A surface crowded with lysine and arginine asks a binder to accommodate positive charge while also covering the nonpolar side chains and pairing with the backbone groups exposed among them. This was the problem posed by a site, built largely of strands, on small ribosomal subunit protein uS17 from Verrucomicrobiota. Nothing here was measured; every structure and every effect on binding was predicted.

Target sequence: MSERNSRKDLIGIVSSRSGDKTIKVTYFYKIPHPLYKKEIKRKTVLHVHDDKNECKVGDKVEVMETRPLSKLKRWRVVRVVETAPTI

Starting antibody Fv: VH: QVQLVESGGGVVQPGRSLRLSCAASGFNFNLYVIHWVRQAPGKGLEWVAVMNIIMDEIDYVDSVKGRFTISRDNSKNTLYLQMNRLRAEDTAVYYCARNQNDLDSEDPYYLNKGMEVWGQGTTVTVSS VL: DIQMTQSPSSLSASVGDRVTITCRASQGIYDNLGWYQQKPGKAPKRLIYAASSLQSGVPSRFSGSGSGTEFTLTISSVQPEDFVTYYCLQTLDYPLTFGGGTKVEIK

Predicted complex (target, then binder):
Amino acid sequence: MSERNSRKDLIGIVSSRSGDKTIKVTYFYKIPHPLYKKEIKRKTVLHVHDDKNECKVGDKVEVMETRPLSKLKRWRVVRVVETAPTI
Amino acid sequence: QVQLVESGGGVVQPGRSLRLSCAASGFNFNLYVIHWVRQAPGKGLEWVAVMNIIMDEIDYVDSVKGRFTISRDNSKNTLYLQMNRLRAEDTAVYYCARNQNDLDSEDPYYLNKGMEVWGQGTTVTVSS
Amino acid sequence: DIQMTQSPSSLSASVGDRVTITCRASQGIYDNLGWYQQKPGKAPKRLIYAASSLQSGVPSRFSGSGSGTEFTLTISSVQPEDFVTYYCLQTLDYPLTFGGGTKVEIK
Repeated sequence: MSERNSRKDLIGIVSSRSGDKTIKVTYFYKIPHPLYKKEIKRKTVLHVHDDKNECKVGDKVEVMETRPLSKLKRWRVVRVVETAPTI
Repeated sequence: QVQLVESGGGVVQPGRSLRLSCAASGFNFNLYVIHWVRQAPGKGLEWVAVMNIIMDEIDYVDSVKGRFTISRDNSKNTLYLQMNRLRAEDTAVYYCARNQNDLDSEDPYYLNKGMEVWGQGTTVTVSS
Repeated sequence: DIQMTQSPSSLSASVGDRVTITCRASQGIYDNLGWYQQKPGKAPKRLIYAASSLQSGVPSRFSGSGSGTEFTLTISSVQPEDFVTYYCLQTLDYPLTFGGGTKVEIK
């Protein structure tokens, strides 16, 4: 009910590993275009704490907003929703 | 060496079914949107279907809706096109094609740059 | 659905000629337009993406221009290997739609 009592959760794709316990997750969504009548796709790159180092590139993950852990890192991994195939 | 290889084409009678395969190698399948595109003999290109794993999107051209089903098997890094109730107008070379992804761009707008990698195609002939 | 009208359907040119191919979209598509080349018996090959961006490895004689609804592929000095078929593709929305194609023939 109230957003003040819960952090935002998003589902995205792990697009890279940035270092120990840090990943980039790309989140895609759609918005109405301000000038045209078609929907457009947008993306946001999130800097995410992967405390267990369990995520790999291509995994679909649920992430949650958290207090800032560094300059850019404001999210943490909640779970791996779907694992990427090994190549 | 990024590669897509189609298979499963053949000659079938109208009303029958075929399943096409698109085997991917050299890249992470989950990071890319994959399309099926077909070309009837002597005709132009026609987009058929898309599997957009990233945004959980599947869509089809109207002429195949309800008859064709796109699916994937992550363990085999393979995309499928199940084609049911085939008609003569489904006769074509079928290509799978990998869309260029947009994961590393700083632009907040997603730009679909189109199909950068194509397979060699597999031929489907539907005739009596 | 977004319709793509490609013209001409065919043209004749001599080596060294400037060739221009046009696509028109039935509605605005920004720069969500690609140009593809197809040699007989082969899969298509992307030449241009985002209306004007040249694919790596494609000769600089190819260029794309336009936005919104009108788009042009130009070959500044056509070469023997360029006498093949070209397609535009809109990539704004599903179903993705190709133009009808332009066959470039040697005069």

Antibody residues are marked HC (heavy chain) or LC (light chain), and unmarked residues belong to the target. Numbering is sequential along each chain. At the start, CDR-H3 lay against Phe28 and the strand from Ile40 to Lys43, CDR-H2 met Phe28 and nearby lysines, and CDR-H1 reached Val57 and Gly58. Each trial was built on the running best and compared with it.

Trial 1 combined HC F27Y, N30V and D102G. HC Phe27 had grazed Ile87, HC Asn30 had hydrogen-bonded to the Gly58 backbone and rested on Pro85, and HC Asp102 had formed a salt bridge with Lys43. The set was predicted to impair binding. No reliable pose emerged; the removal of polar partners for Gly58 and Lys43 was a possible cause.

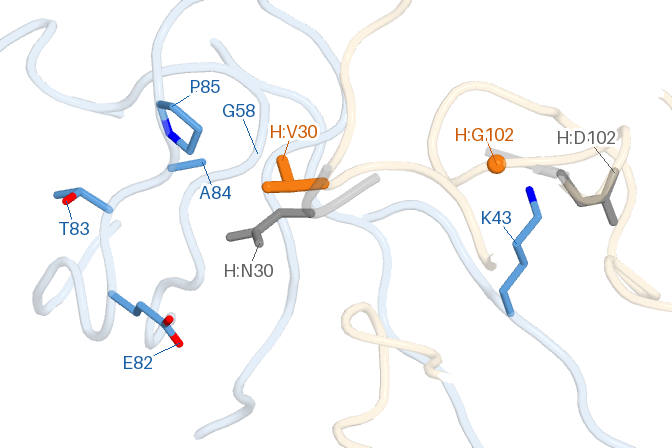
HC N30V and D102G near Lys43, Gly58 and Pro85, with old side chains gray, new ones orange and target residues blue. Throughout, dashed lines are the polar contacts of just the one model drawn; the discussion ignores those that don't recur across predictions.

In trial 2, HC L103P replaced a leucine lying against Ser15, Thr26 and Phe28. The calculation disfavored it. The complex could not be placed with confidence, but the starting loop may have depended on that packing.

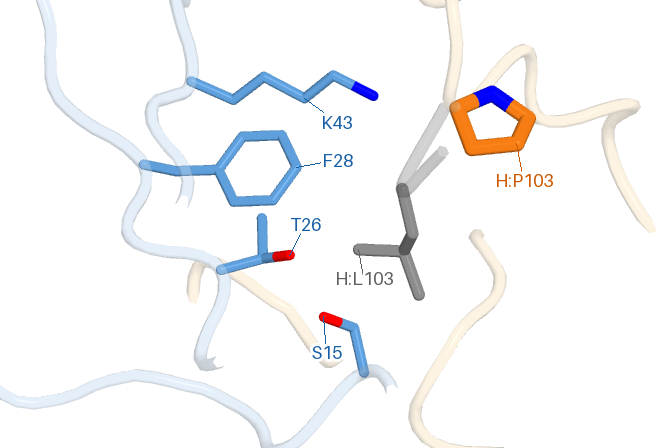
HC L103P beside Ser15, Thr26, Phe28 and Lys43.

Trial 3, HC E57Y, exchanged a glutamate that bridged Lys30 and Lys41. Binding was predicted to be impaired. Although no dependable pose resulted, a neutral tyrosine would be expected to leave both lysine charges less well compensated.

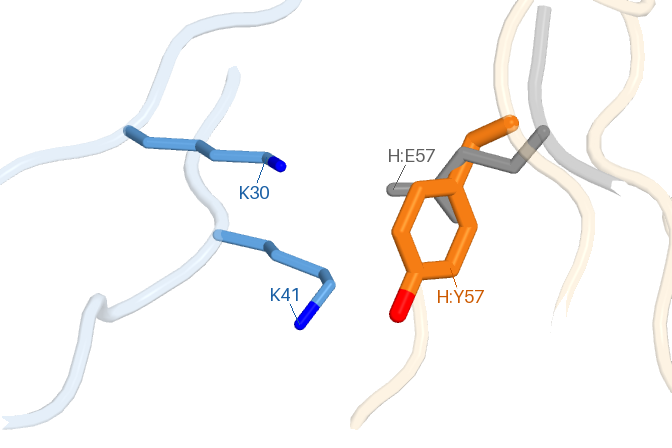
HC E57Y with Lys30 and Lys41.

Trial 4 made LC Y94Q at a tyrosine in marginal contact with Lys41. Predicted binding was essentially unchanged, and the starting design remained the running best. The glutamine found no lasting partner, suggesting that this position contributed little.

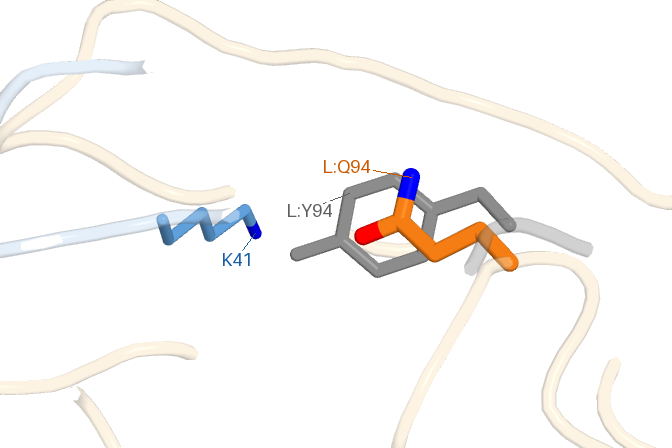
LC Y94Q near Lys41.

Trial 5 paired HC N52D with Y109I. HC Asn52 had only brushed Lys41, whereas HC Tyr109 had covered Ile40 and Arg42. The pair was predicted to improve binding and was carried forward. HC Asp52 made no steady contact and HC Ile109 just reached Arg42 and Lys43, so their own contacts did not explain the gain. Elsewhere, HC Glu106 acquired a salt bridge with Lys24 and contact with Val45. That adjustment, or the added negative charge near a basic surface, may have helped.

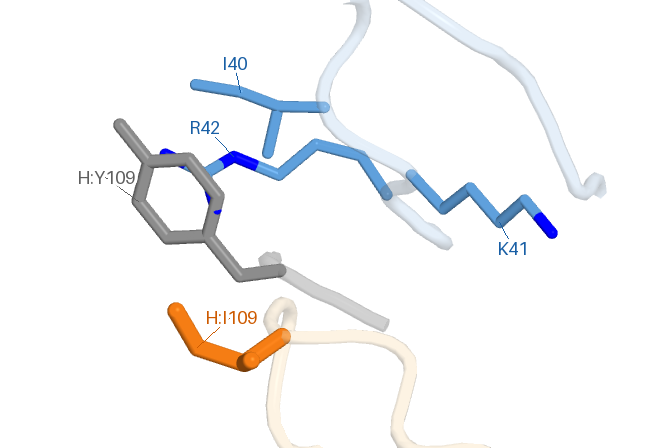
HC Y109I alongside Ile40, Lys41 and Arg42.

In trial 6, HC I54P altered a CDR-H2 isoleucine resting on Phe28. The calculation was about indifferent, and the substitution was not kept. Proline retained Phe28, added Ile13 and hydrogen-bonded through its backbone to Lys60. Losses elsewhere, including the contact of HC Met55 with Tyr29, may have offset these additions.

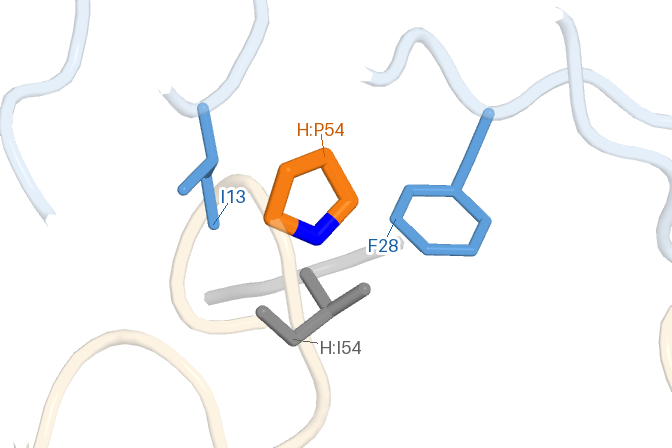
HC I54P with Ile13 and Phe28.

Trial 7 combined HC N28V, I54P and E106D. HC Asn28 had loosely bordered Val57, Ile87 and their neighbors, HC Ile54 had touched Phe28, and HC Glu106 had engaged Lys24 and Val45. Favored by the calculation, this design became the running best. In a shifted pose, HC Val28 packed against Val57 and Ile87, HC Pro54 repeated its contacts from trial 6, and HC Asp106 merely skimmed Lys43. HC Asp52 now formed a salt bridge with Lys41. Because the proline alone had been neutral, the gain probably required at least one of its companions.

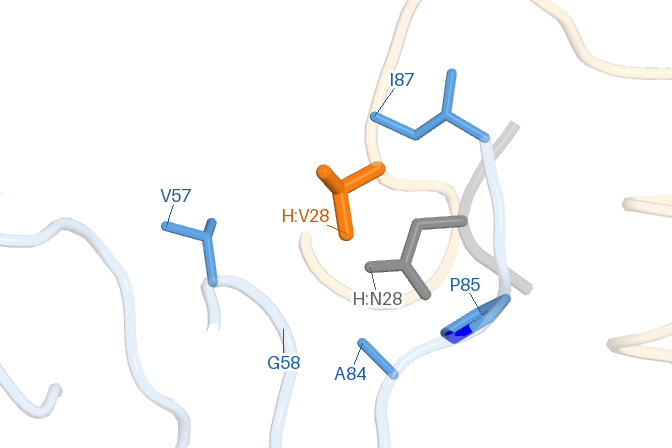
HC N28V among Val57, Gly58, Pro85 and Ile87.

Trial 8 introduced HC D102N, HC D107E and LC D93S. Both HC aspartates had used their backbones to hydrogen-bond with Lys43, and LC Asp93 had formed a salt bridge with Lys38. The combination was predicted to impair binding severely. HC Asn102 preserved its bond, but HC Glu107 disengaged and LC Ser93 scarcely reached Lys38. Removing two negative charges while loosening CDR-H3 was a plausible explanation, though the individual effects were not separated.

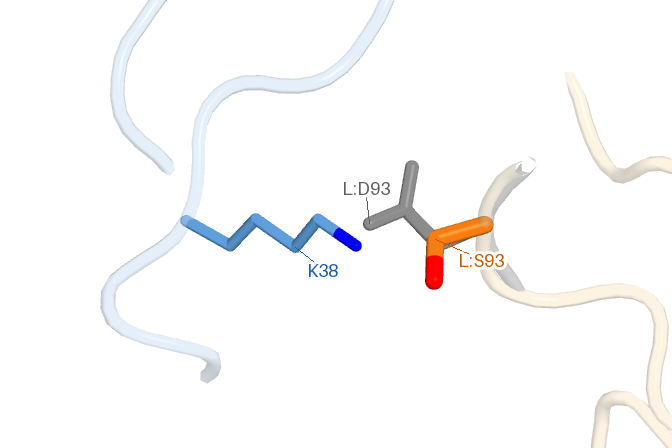
LC D93S near Lys38, with the old binder laid onto the new pose.

Trial 9 applied HC L103P where the leucine now lay on Thr26 and Phe28 and made backbone hydrogen bonds to Thr26 and Lys43. It was disfavored by the calculation. Proline made only glancing contact with Lys43 and Val45, and HC Ser105 lost a hydrogen bond to Lys43. In this setting, new contacts elsewhere apparently fell short of replacing those surrendered.

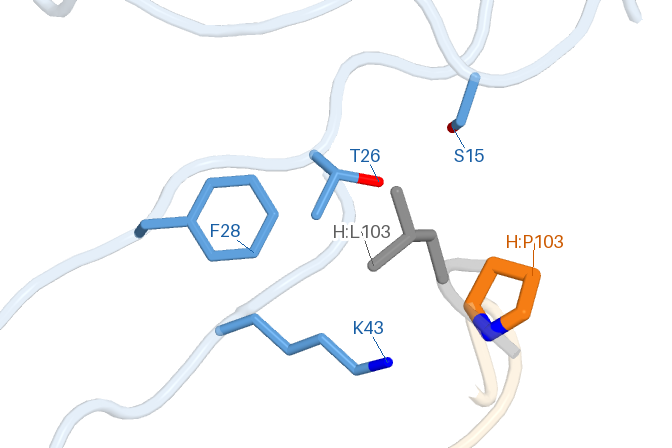
HC L103P with Ser15, Thr26, Phe28 and Lys43.

Trial 10 joined HC S105D to LC Y30F. HC Ser105 had bonded to Lys43 through both backbone and side chain, while LC Tyr30 had grazed Pro34. Predicted binding stayed about level, and neither substitution was retained. The pose moved, leaving HC Asp105 with just the backbone bond and LC Phe30 against His33 and Leu35. The added carboxylate formed no salt bridge, suggesting that an acid needed suitable placement even on this basic surface.

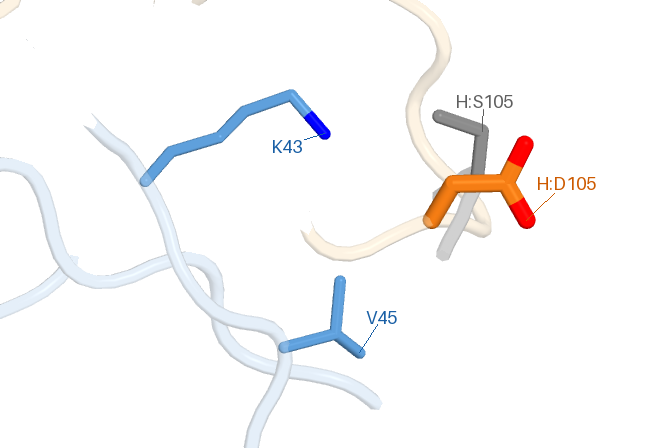
HC S105D beside Lys43 and Val45.

Trial 11 comprised HC P54D, L103Y and P108R. HC Pro54 had covered Ile13 and Phe28, HC Leu103 had covered Thr26 and Phe28, and HC Pro108 had rested on Arg42 while pairing with the Lys43 backbone. The calculation strongly disfavored the set. In an altered pose, HC Asp54 formed a salt bridge with Lys60, HC Tyr103 lay on Lys43, and HC Arg108 touched Ile31, Ile40 and Arg42. These contacts probably could not repay the lost packing and backbone bonds, and the extra positive charge may have added to the cost.

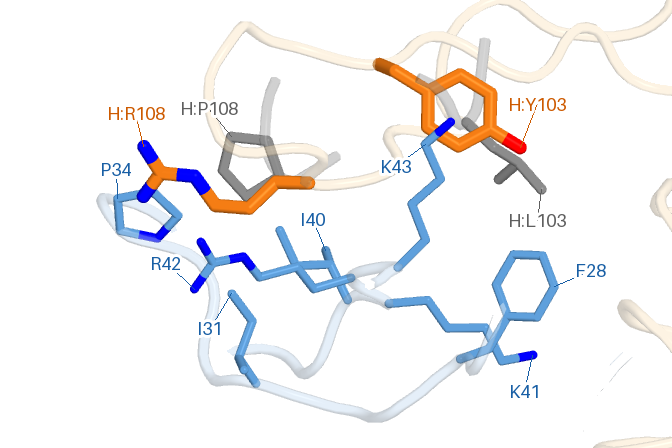
HC P108R and L103Y near Phe28, Ile31, Ile40, Arg42 and Lys43, with the old binder laid onto the new pose.

In trial 12, HC I109Y returned the starting residue to a position where isoleucine touched Arg42. This was predicted to improve binding, and it entered the running best. Tyrosine spanned both Ile40 and Arg42, and HC Met55 regained Phe28 and Tyr29. The broad ring likely covered this strand better, which suggested that trial 5 had advanced despite losing it.

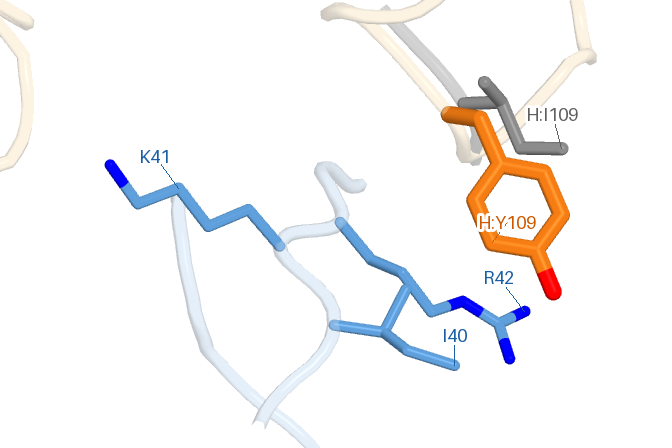
HC I109Y alongside Ile40, Lys41 and Arg42.

Trial 13 coupled HC D52Q with P108I. HC Asp52 had held Lys41 in a salt bridge, and HC Pro108 had contacted Arg42 and the Lys43 backbone. A large impairment of binding was predicted. HC Gln52 offered Lys41 only a hydrogen bond, HC Ile108 kept the proline's contacts, and HC Met55 left Phe28 and Tyr29. Loss of the charge pair, loss of proline's restraint on the loop, or both could have been responsible.

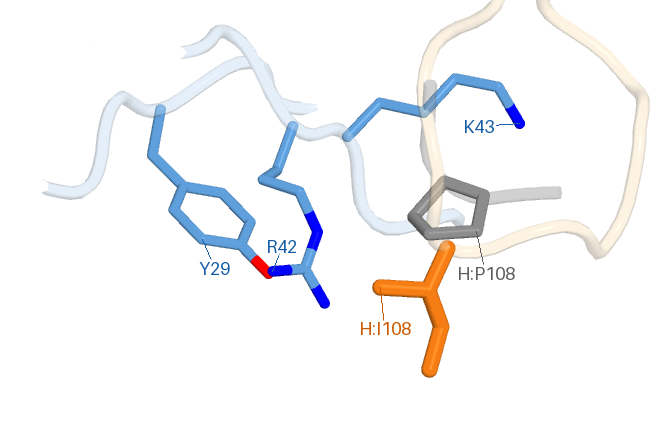
HC P108I with Tyr29, Arg42 and Lys43.

Trial 14 made HC L103P in the current running best, where the leucine packed against Thr26. The calculation favored the substitution, and it was carried forward. The proline backbone hydrogen-bonded to Thr26, while neighboring HC Asp104 gained hydrogen bonds to Ser15 and Ser16. The contrast with trials 2 and 9 probably reflected context: leucine now had fewer contacts to lose, and the loop could find new ones. Only HC Tyr109 distinguished this sequence from that of trial 9, yet the same tyrosine had not sufficed in trial 2.

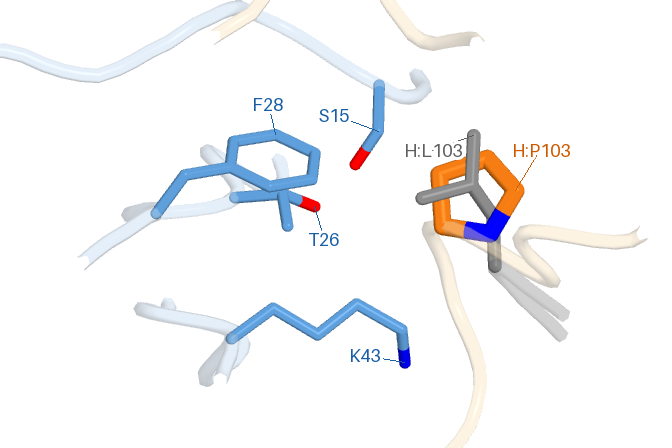
HC L103P near Ser15, Thr26, Phe28 and Lys43.

Trial 15, HC N101W, enlarged an asparagine that lightly touched Phe28 and Lys43. It was predicted to impair binding. The indole packed against Thr26, Phe28 and Lys43, but hydrogen bonds from HC Asp102 to Lys43, HC Pro103 to Thr26 and HC Asp104 to Ser15 disappeared. Its bulk seemed to displace a polar network worth more than the added packing.

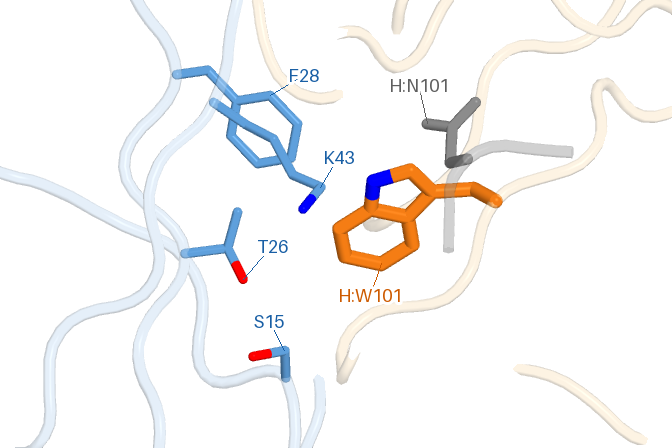
HC N101W among Ser15, Thr26, Phe28 and Lys43.

Trial 16 introduced HC Y110R and L111D. HC Tyr110 had nestled against Phe28, Lys41, Arg42 and Lys43, and HC Leu111 against Lys41. The pair was heavily disfavored by the calculation. Neither new residue held a contact, and the salt bridge from HC Glu57 to Lys41 was lost. Charged side chains were presumably poor replacements for groups covering a phenyl ring and the hydrocarbon stems of basic residues.

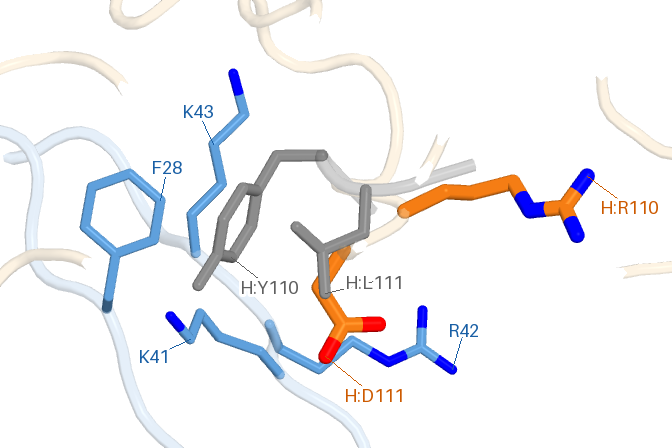
HC Y110R and L111D with Phe28, Lys41, Arg42 and Lys43.

Trial 17 combined HC L31Y, N101S and D104E. HC Leu31 had lain on Ile13, Ser15 and Phe28, HC Asn101 had skirted Phe28 and Lys43, and HC Asp104 had bonded to Ser15 and Ser16. Together they were predicted to impair binding greatly. HC Tyr31 left Phe28 but bonded to the Val14 and Gly58 backbones, HC Ser101 had no stable partner, and HC Glu104 traded the Ser15 hydrogen bond for a salt bridge with Lys24. These contacts did not readily explain so large a penalty.

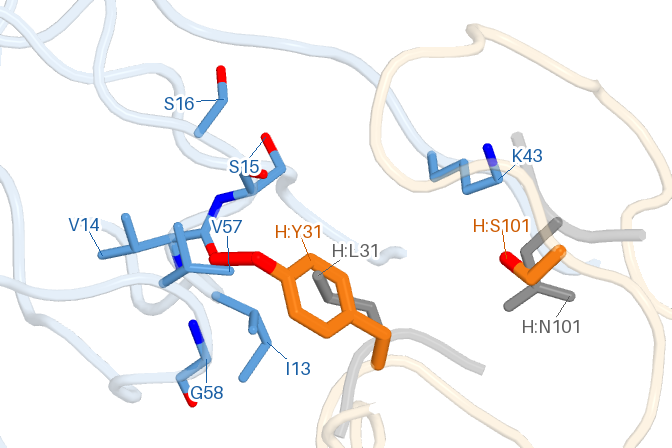
HC L31Y and N101S near Ile13, Val14, Ser15, Lys43 and Gly58.

In trial 18, HC Y110R was accompanied by L111F, replacing the tyrosine set against Phe28 and Lys41 to Lys43 and the leucine on Lys41. The calculation disfavored this by a wide margin. HC Phe111 reached Phe28, Lys41 and Lys43, but HC Arg110 stayed unengaged, and HC Ser105 and HC Asp107 lost hydrogen bonds to Lys43. Arginine, possibly repelled by the basic strand, was the shared suspect in trials 16 and 18, although it was never tested alone.

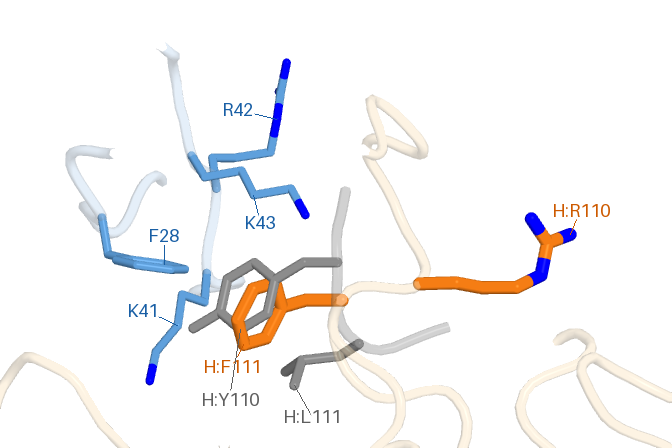
HC L111F and Y110R beside Phe28, Lys41, Arg42 and Lys43.

The best design overall came from trial 14 and was predicted to improve binding greatly over the start. It carried HC N28V, N52D, I54P, L103P and E106D, with HC Tyr109 restored and the LC unchanged.

Final design: VH: QVQLVESGGGVVQPGRSLRLSCAASGFVFNLYVIHWVRQAPGKGLEWVAVMDIPMDEIDYVDSVKGRFTISRDNSKNTLYLQMNRLRAEDTAVYYCARNQNDPDSDDPYYLNKGMEVWGQGTTVTVSS VL: DIQMTQSPSSLSASVGDRVTITCRASQGIYDNLGWYQQKPGKAPKRLIYAASSLQSGVPSRFSGSGSGTEFTLTISSVQPEDFVTYYCLQTLDYPLTFGGGTKVEIK

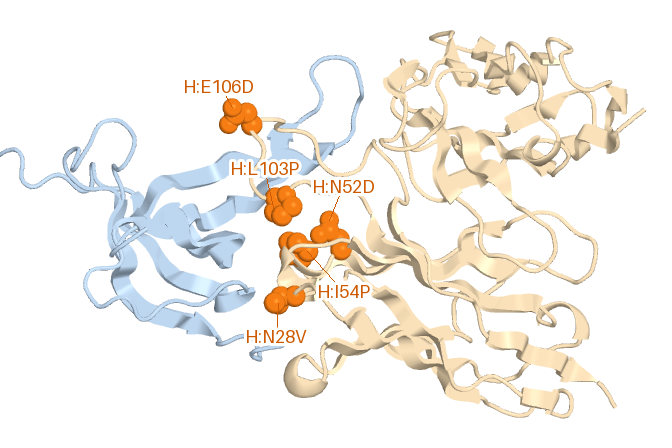
The whole final complex, with the target pale blue, the binder pale orange and side chains that differ from the start as orange spheres.

The predictions favored a binder whose CDR-H3 followed the strand from Ile40 to Lys43, with tyrosines at HC 109 and 110, flanked by HC Pro108 and HC Leu111, and with backbone hydrogen bonds converging on Lys43. Nonpolar HC Leu31, HC Pro54 and HC Met55 surrounded Phe28. Acids sat directly opposite lysines: HC Glu57 at Lys30 and Lys41, HC Asp52 at Lys41, and LC Asp93 at Lys38. Of these preferences, single substitutions supported HC Glu57 and HC Tyr109; the rest were inferred from contacts or combined changes. Proline at HC 103 was favored only in the setting where HC Asp104 gained Ser15 and Ser16. The predictions argued against tryptophan at HC 101, against designs that neutralized the paired acids or put arginine at HC 108 or 110, and against adding contacts at the expense of the CDR-H3 hydrogen bonds.